# Reshaping a minibinder against a Brochothrix DUF4312 protein

The target is a DUF4312 domain-containing protein from Brochothrix, possibly just one domain of it.

Target sequence: MANVKEKTTEIVTVKGSGSQKKQAFASALNTIHNQILKSANDVIVRIEPIDIEIITAEAVNSTERFLFFFMPRKRVDYHVELKVTIELTKIIVDKVPFVNKQKKTYERLSLPKRKRKKLEV

The site combines a helix with neighboring strands. The starting design, an 80-residue minibinder, lays its own strands against this surface and also touches the target's C-terminal tail.

Starting sequence: GTVEVTYRGKTFDVPIQPPDPPGKPQEVKEDENITIFLSATPEEQNGEKYVWVSVFPFRDEDDDEVLNLSAVMEAVPLNN

All structures and effects here are computed rather than measured, and come from assessing predicted interfaces. Each mutant carries one binder substitution and is compared with its parent, the incumbent, which is the best design so far.

## Pro22Ala

Binder Pro22, in a loop with no lasting target contact, becomes alanine. The substitution is predicted to be tolerated but is not kept. Alanine also finds no partner, suggesting that the proline ring matters little in this design.

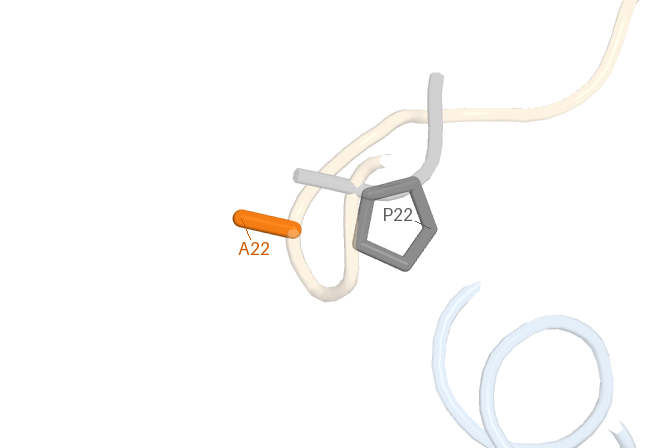
Pro22Ala, with the old binder overlaid on the new pose, shows the old side chain in gray and the new in orange, with no target residue (blue in other close-ups) near enough to draw. Each close-up shows one of several predicted models, with close polar atoms joined by dashes; only those that persist from model to model count as bonds in the text.

## Phe37Tyr

Phe37, on binder strand 4, rests against target Lys22, Gln23 and Ala26. With tyrosine here, the mutant ranks about level and the incumbent stays. Tyrosine touches the same residues, so its added hydroxyl seems to neither help nor hinder.

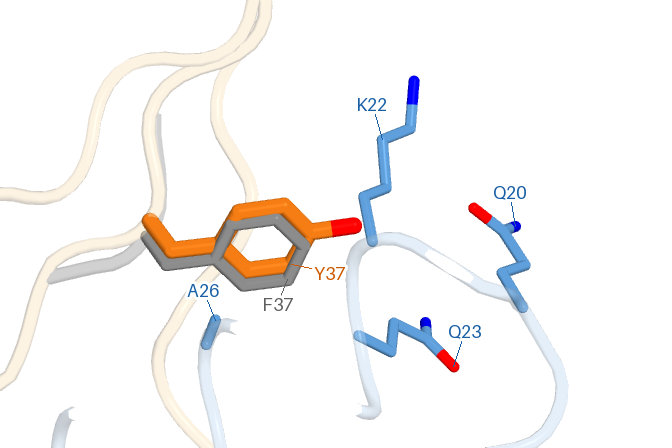
Phe37Tyr is shown with target Gln20, Lys22, Gln23 and Ala26.

## Val76Phe

On strand 6, phenylalanine replaces Val76, which touches Lys117 in the target's tail. Predicted affinity increases, and this mutant becomes the incumbent. Phe76 has no persistent target partner, so its contacts do not explain the gain.

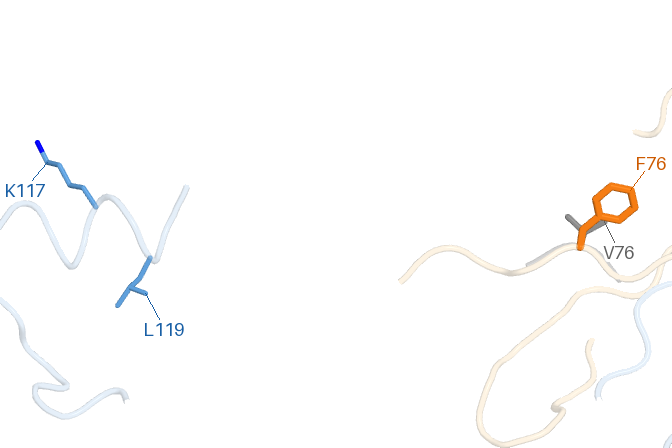
Val76Phe is shown with target Lys117 and Leu119.

## Phe37His

Histidine replaces the Phe37 ring lying against target Lys22, Gln23 and Ala26. The mutant ranks far worse and is dropped. It has no reliably modelled placement on the target. Since tyrosine is tolerated, the position probably needs a larger, more hydrophobic ring than histidine offers.

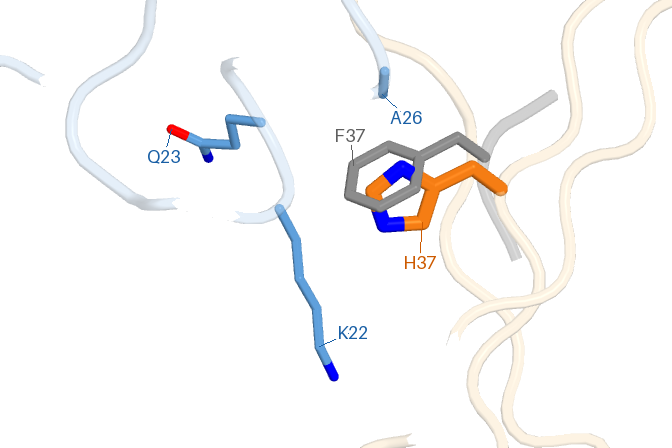
Phe37His appears beside target Lys22, Gln23 and Ala26.

## Glu65Arg

Binder loop residue Glu65 lies against target Lys22, forming a salt bridge and a hydrogen bond to its backbone. Arginine here is predicted to be damaging and is not adopted. The binder shifts, and Arg65 holds no lasting contact, plausibly because the reversed charge is repelled by the lysine.

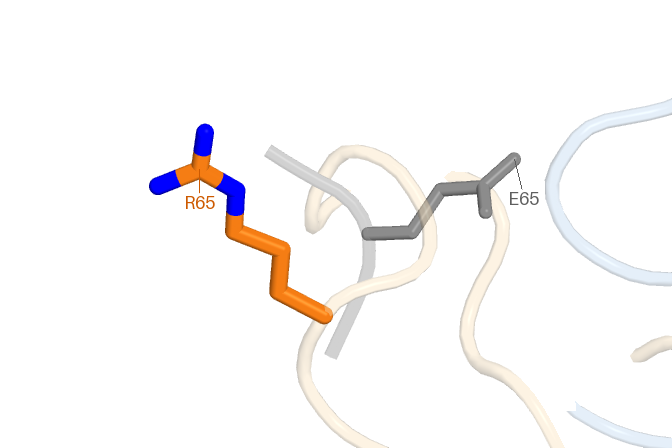
Glu65Arg is shown with the old binder overlaid on the new pose and no target residue in range.

## Phe58Leu

Phe58, on strand 5, covers target Lys22, Phe25 and Ala26. When it becomes leucine, predicted affinity decreases, so phenylalanine stays. Leucine reaches the same residues, but binder Gly23 and Pro25 lose their helix contacts while new contacts form with the target's tail. The smaller side chain may seat the binder less well on the helix.

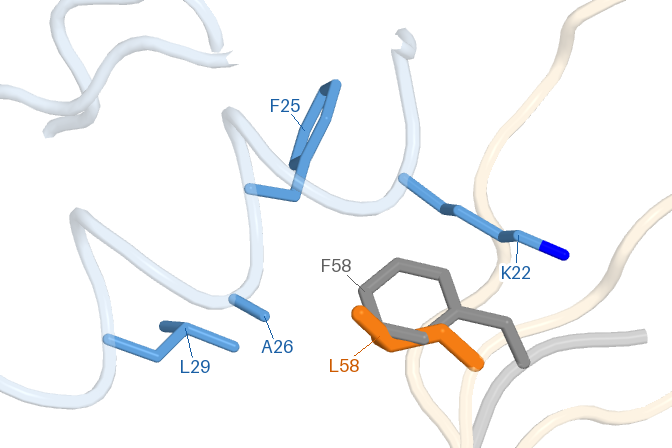
Phe58Leu is shown with target Lys22, Phe25, Ala26 and Leu29.

## Gln45Glu

Gln45, on strand 4, touches target Leu37 and Val43 and hydrogen-bonds to the Ile44 backbone. Glutamate in its place ranks far worse and is rejected. It only grazes target Asp42, and binder Glu43 stops packing against target His33. Glutamate lacks the amide's hydrogen-bond donor and brings negative charge near Asp42, and either could explain the loss.

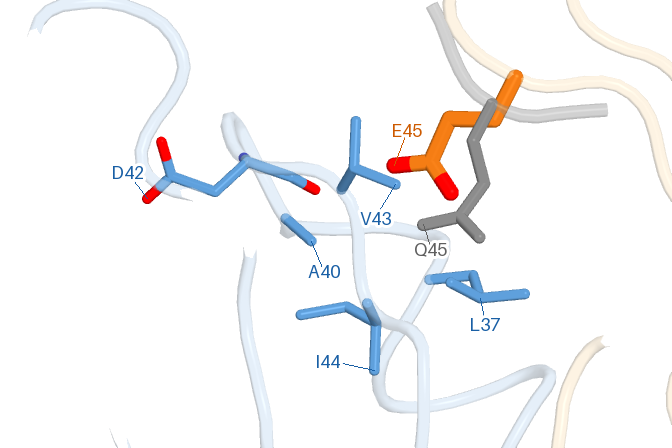
Gln45Glu appears among target Leu37, Ala40, Asp42, Val43 and Ile44.

## Ala71Val

Valine replaces Ala71, a loop residue sitting against target Pro49. The mutant ranks worse, leaving the incumbent in place. Valine still touches only Pro49, suggesting that there is little room for its branched side chain.

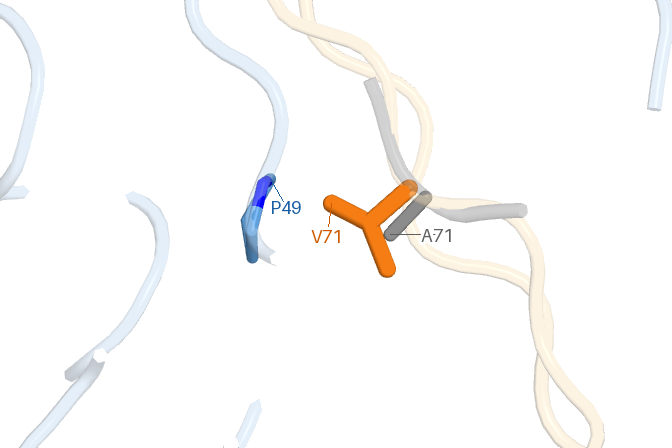
Ala71Val is shown beside target Pro49.

## Phe56Asp

Phe56, on strand 5, spans target Ala26, Leu29 and Asn30. Substituting aspartate is predicted to be severely damaging, and the ring is retained. The mutant yields no dependable model of the complex, probably because a short, charged group cannot replace a broad hydrophobic contact.

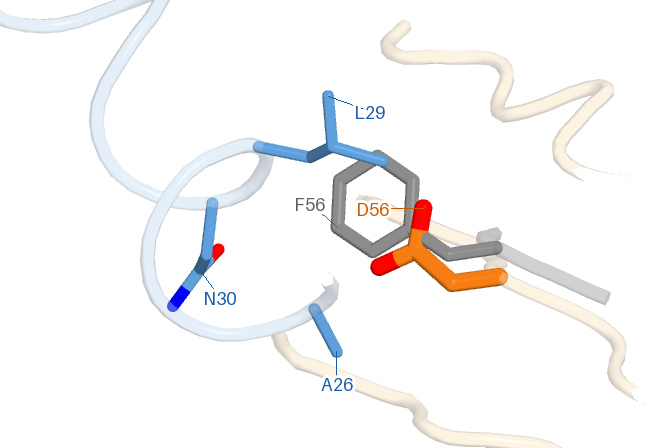
Phe56Asp is shown with target Ala26, Leu29 and Asn30.

## Phe58Asp

Aspartate replaces Phe58 over target Lys22, Phe25 and Ala26. Predicted affinity decreases sharply, and the incumbent stands. The binder's placement becomes uncertain. Together with the milder loss from leucine, this suggests that both hydrophobicity and aromatic shape matter, and that a nearby lysine is not enough to make an acid suitable.

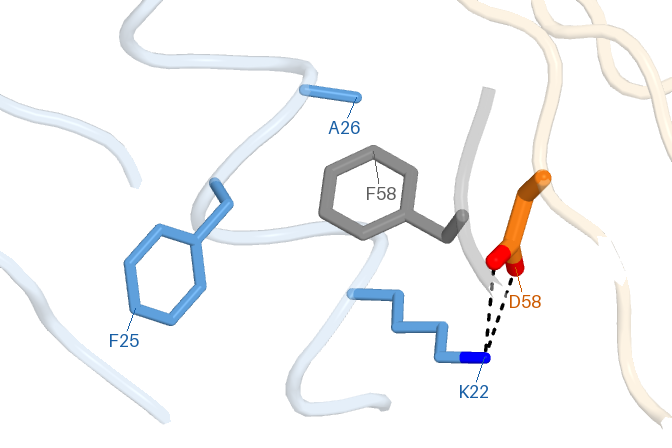
Phe58Asp appears beside target Lys22, Phe25 and Ala26.

## Ser54Asn

Ser54, on strand 5, only brushes target Asn30 and His33. Asparagine here is predicted to be advantageous and joins Val76Phe in the new incumbent. Asn54 hydrogen-bonds to both residues, so its longer side chain apparently closes a gap. Binder Asp20 also gains a salt bridge with target Lys38, and binder Pro22 settles against target Asn34.

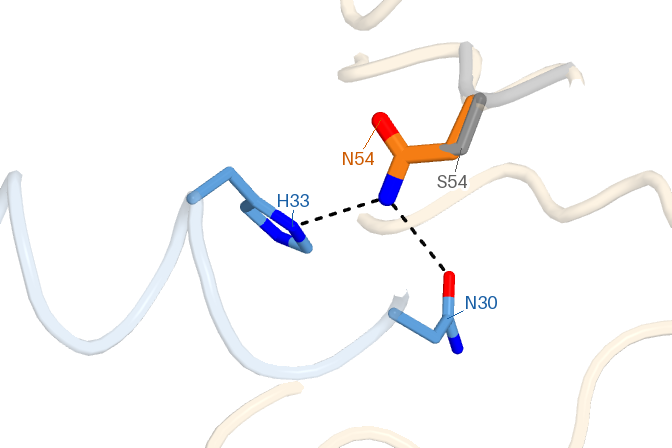
Ser54Asn is shown with target Asn30 and His33.

## Ser39Ala

On strand 4, alanine replaces Ser39, which hydrogen-bonds to target Asn30. Predicted affinity is essentially unchanged, and serine stays. Alanine scarcely reaches Asn30, while binder Pro25 gains contact with target Ser27. The lost bond seems dispensable, perhaps because other binder residues also engage Asn30.

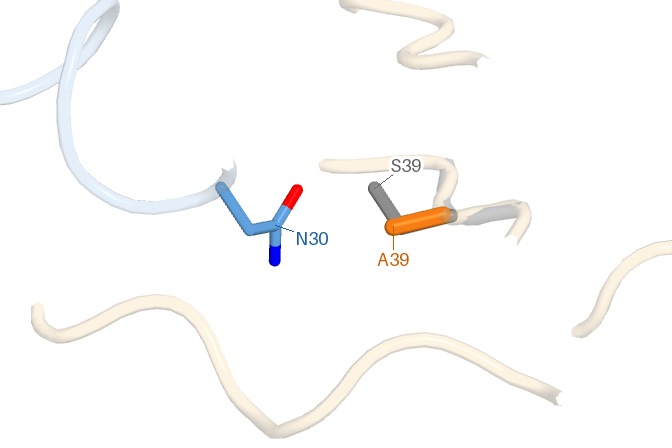
Ser39Ala appears beside target Asn30.

## Pro25Asn

Binder Pro25, a loop residue resting on target Ala26 and Asn30, becomes asparagine. This mutant ranks far worse and is discarded. Asn25 hydrogen-bonds to the Ala26 backbone and still touches Asn30, but the loop's own backbone bond to Asn30 moves from binder Gly23 to Lys24.

Binder Asp20 and Pro22 also lose target Lys38 and Asn34, respectively, and binder Lys29 approaches the like-charged target Lys22. Proline's rigidity probably organizes the loop, which one new hydrogen bond cannot make up for.

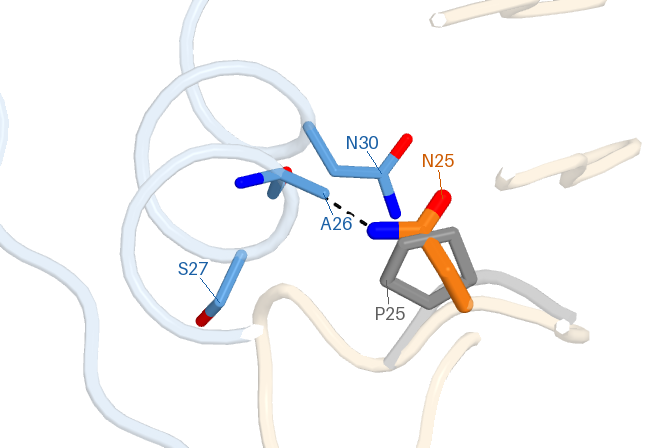
Pro25Asn is shown with target Ala26, Ser27 and Asn30.

## Thr41Ser

Thr41, on strand 4, leans on target His33. Trimming it to serine sharply decreases predicted affinity, so threonine remains. Serine hydrogen-bonds to His33, while binder Pro22 loses target Asn34. Threonine's methyl group may supply packing or strand stability that the new bond cannot replace.

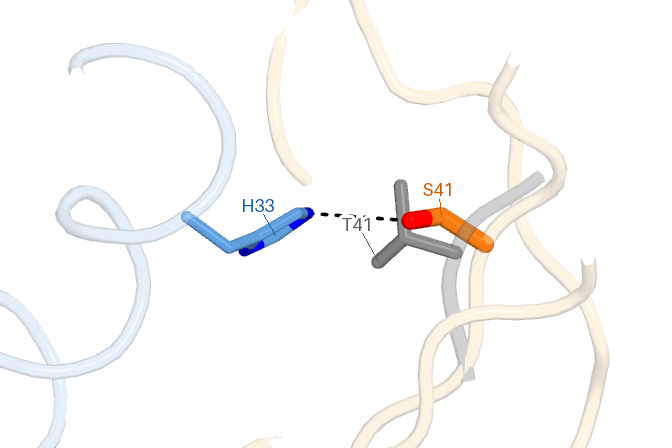
Thr41Ser is shown beside target His33.

## Asn68Asp

Aspartate replaces Asn68, a loop residue without a regular target partner. The substitution is predicted to be tolerated and is not carried forward. Asp68 likewise stays clear of the target, which probably makes its charge easy to accommodate. Elsewhere, binder Asn46 meets target Val43, binder Phe56 loses target Ala26, and binder Lys29 nears target Lys22.

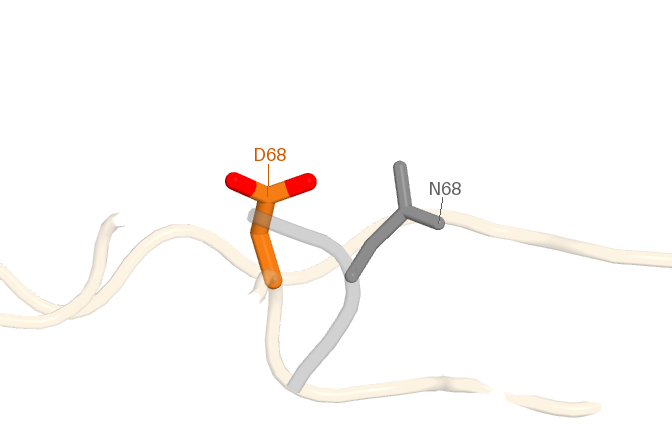
Asn68Asp is shown with no target residue close enough to draw.

## Asn68Arg

The same unengaged Asn68 now becomes arginine. The mutant ranks worse and is set aside. Arg68 makes no lasting contact either. Binder Leu67 gains target Asp51, but binder Asp20, Pro22 and Pro25 lose helix contacts. Added positive charge may be unfavorable near this lysine-rich target, though no direct contact shows it.

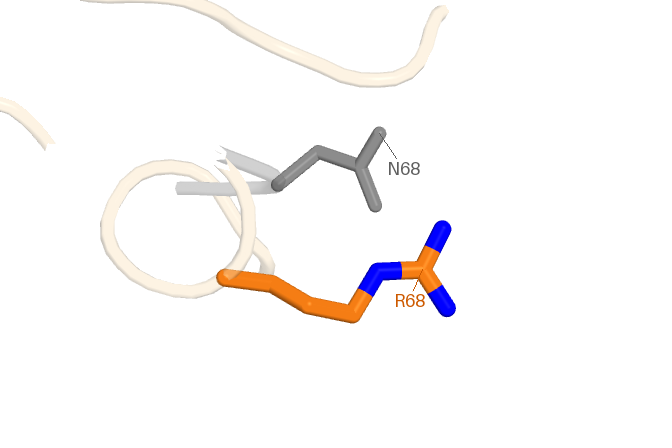
Asn68Arg appears without any target residue in range.

## Glu43Leu

Glu43, on strand 4, hydrogen-bonds to target His33 and Asn34 and lies against His33 and Leu37. Leucine here is predicted to be highly damaging and is not kept. It retains only the Leu37 contact, and binder Pro22, Thr41 and Gln45 also lose helix contacts. The glutamate's polar tip likely anchors this cluster.

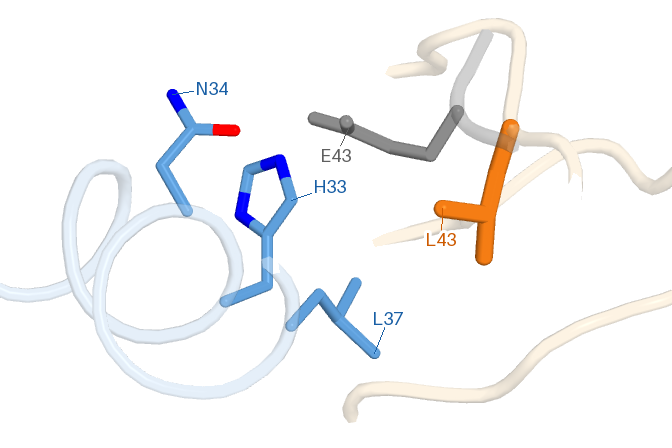
Glu43Leu is shown with target His33, Asn34 and Leu37.

## Glu43Gln

Glutamine, similar in shape but uncharged, replaces Glu43 against target His33, Asn34 and Leu37. Predicted affinity decreases steeply, and the incumbent holds. Gln43 keeps the packing and the Asn34 bond but not the bond to His33, and binder Thr41 and Asn54 lose their His33 contacts too. Both substitutions at this position point to a need for the carboxylate itself.

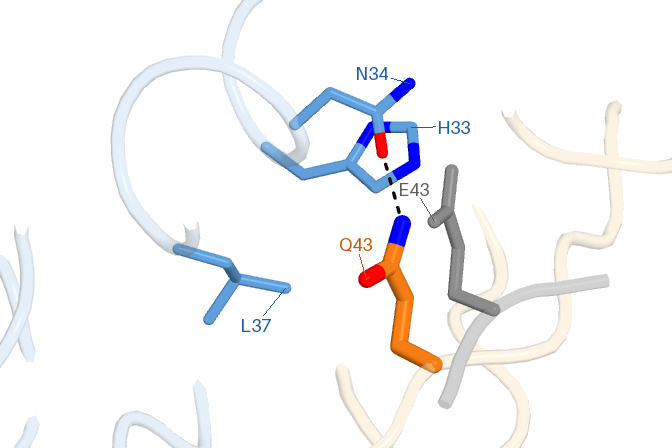
Glu43Gln appears beside target His33, Asn34 and Leu37.

## The final design

The best design carries Val76Phe and Ser54Asn. It ranks far better than the start, and its interface is predicted with confidence.

Final sequence: GTVEVTYRGKTFDVPIQPPDPPGKPQEVKEDENITIFLSATPEEQNGEKYVWVNVFPFRDEDDDEVLNLSAVMEAFPLNN

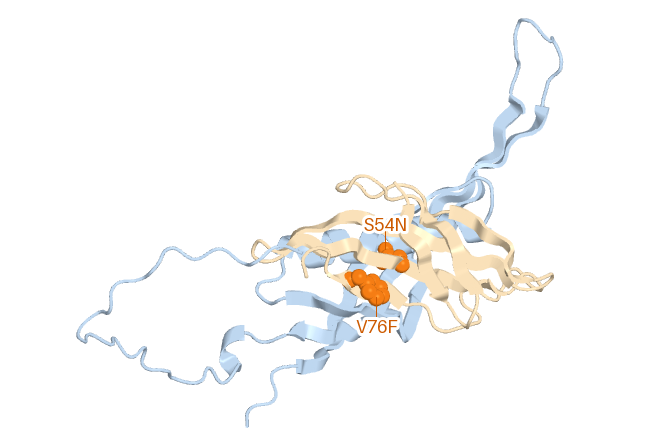
The final complex shows the target in pale blue and the binder in pale orange, with Phe76 and Asn54 as orange spheres.

## What this target wants from a binder

Along the target helix from Lys22 to Asn30, the predictions favor large aromatic side chains at binder positions 37, 56 and 58, with tyrosine acceptable at 37. Around target Asn30, His33 and Asn34, they favor a precise polar arrangement of binder Thr41, Glu43 and Asn54, with Pro25 in the adjoining loop.

At the target's strands, the predictions favor a neutral amide at binder position 45 and a small side chain at 71. Binder Trp52 and Met73 add packing, Met73 and Ala75 pair with the target backbone, and Glu74 forms a salt bridge with target Arg46, though none of these four is tested. Binder Phe76 is preferred to valine, and Glu65 to arginine, although neither has a lasting contact in the final model. The target's tail lies outside that final interface.

The predictions argue against shrinking or charging the aromatic contacts, and against binder arginines at 65 or 68. They also disfavor some substitutions that look conservative, namely Thr41Ser, Glu43Gln and Gln45Glu. A new hydrogen bond appears most useful when it leaves the surrounding contacts intact.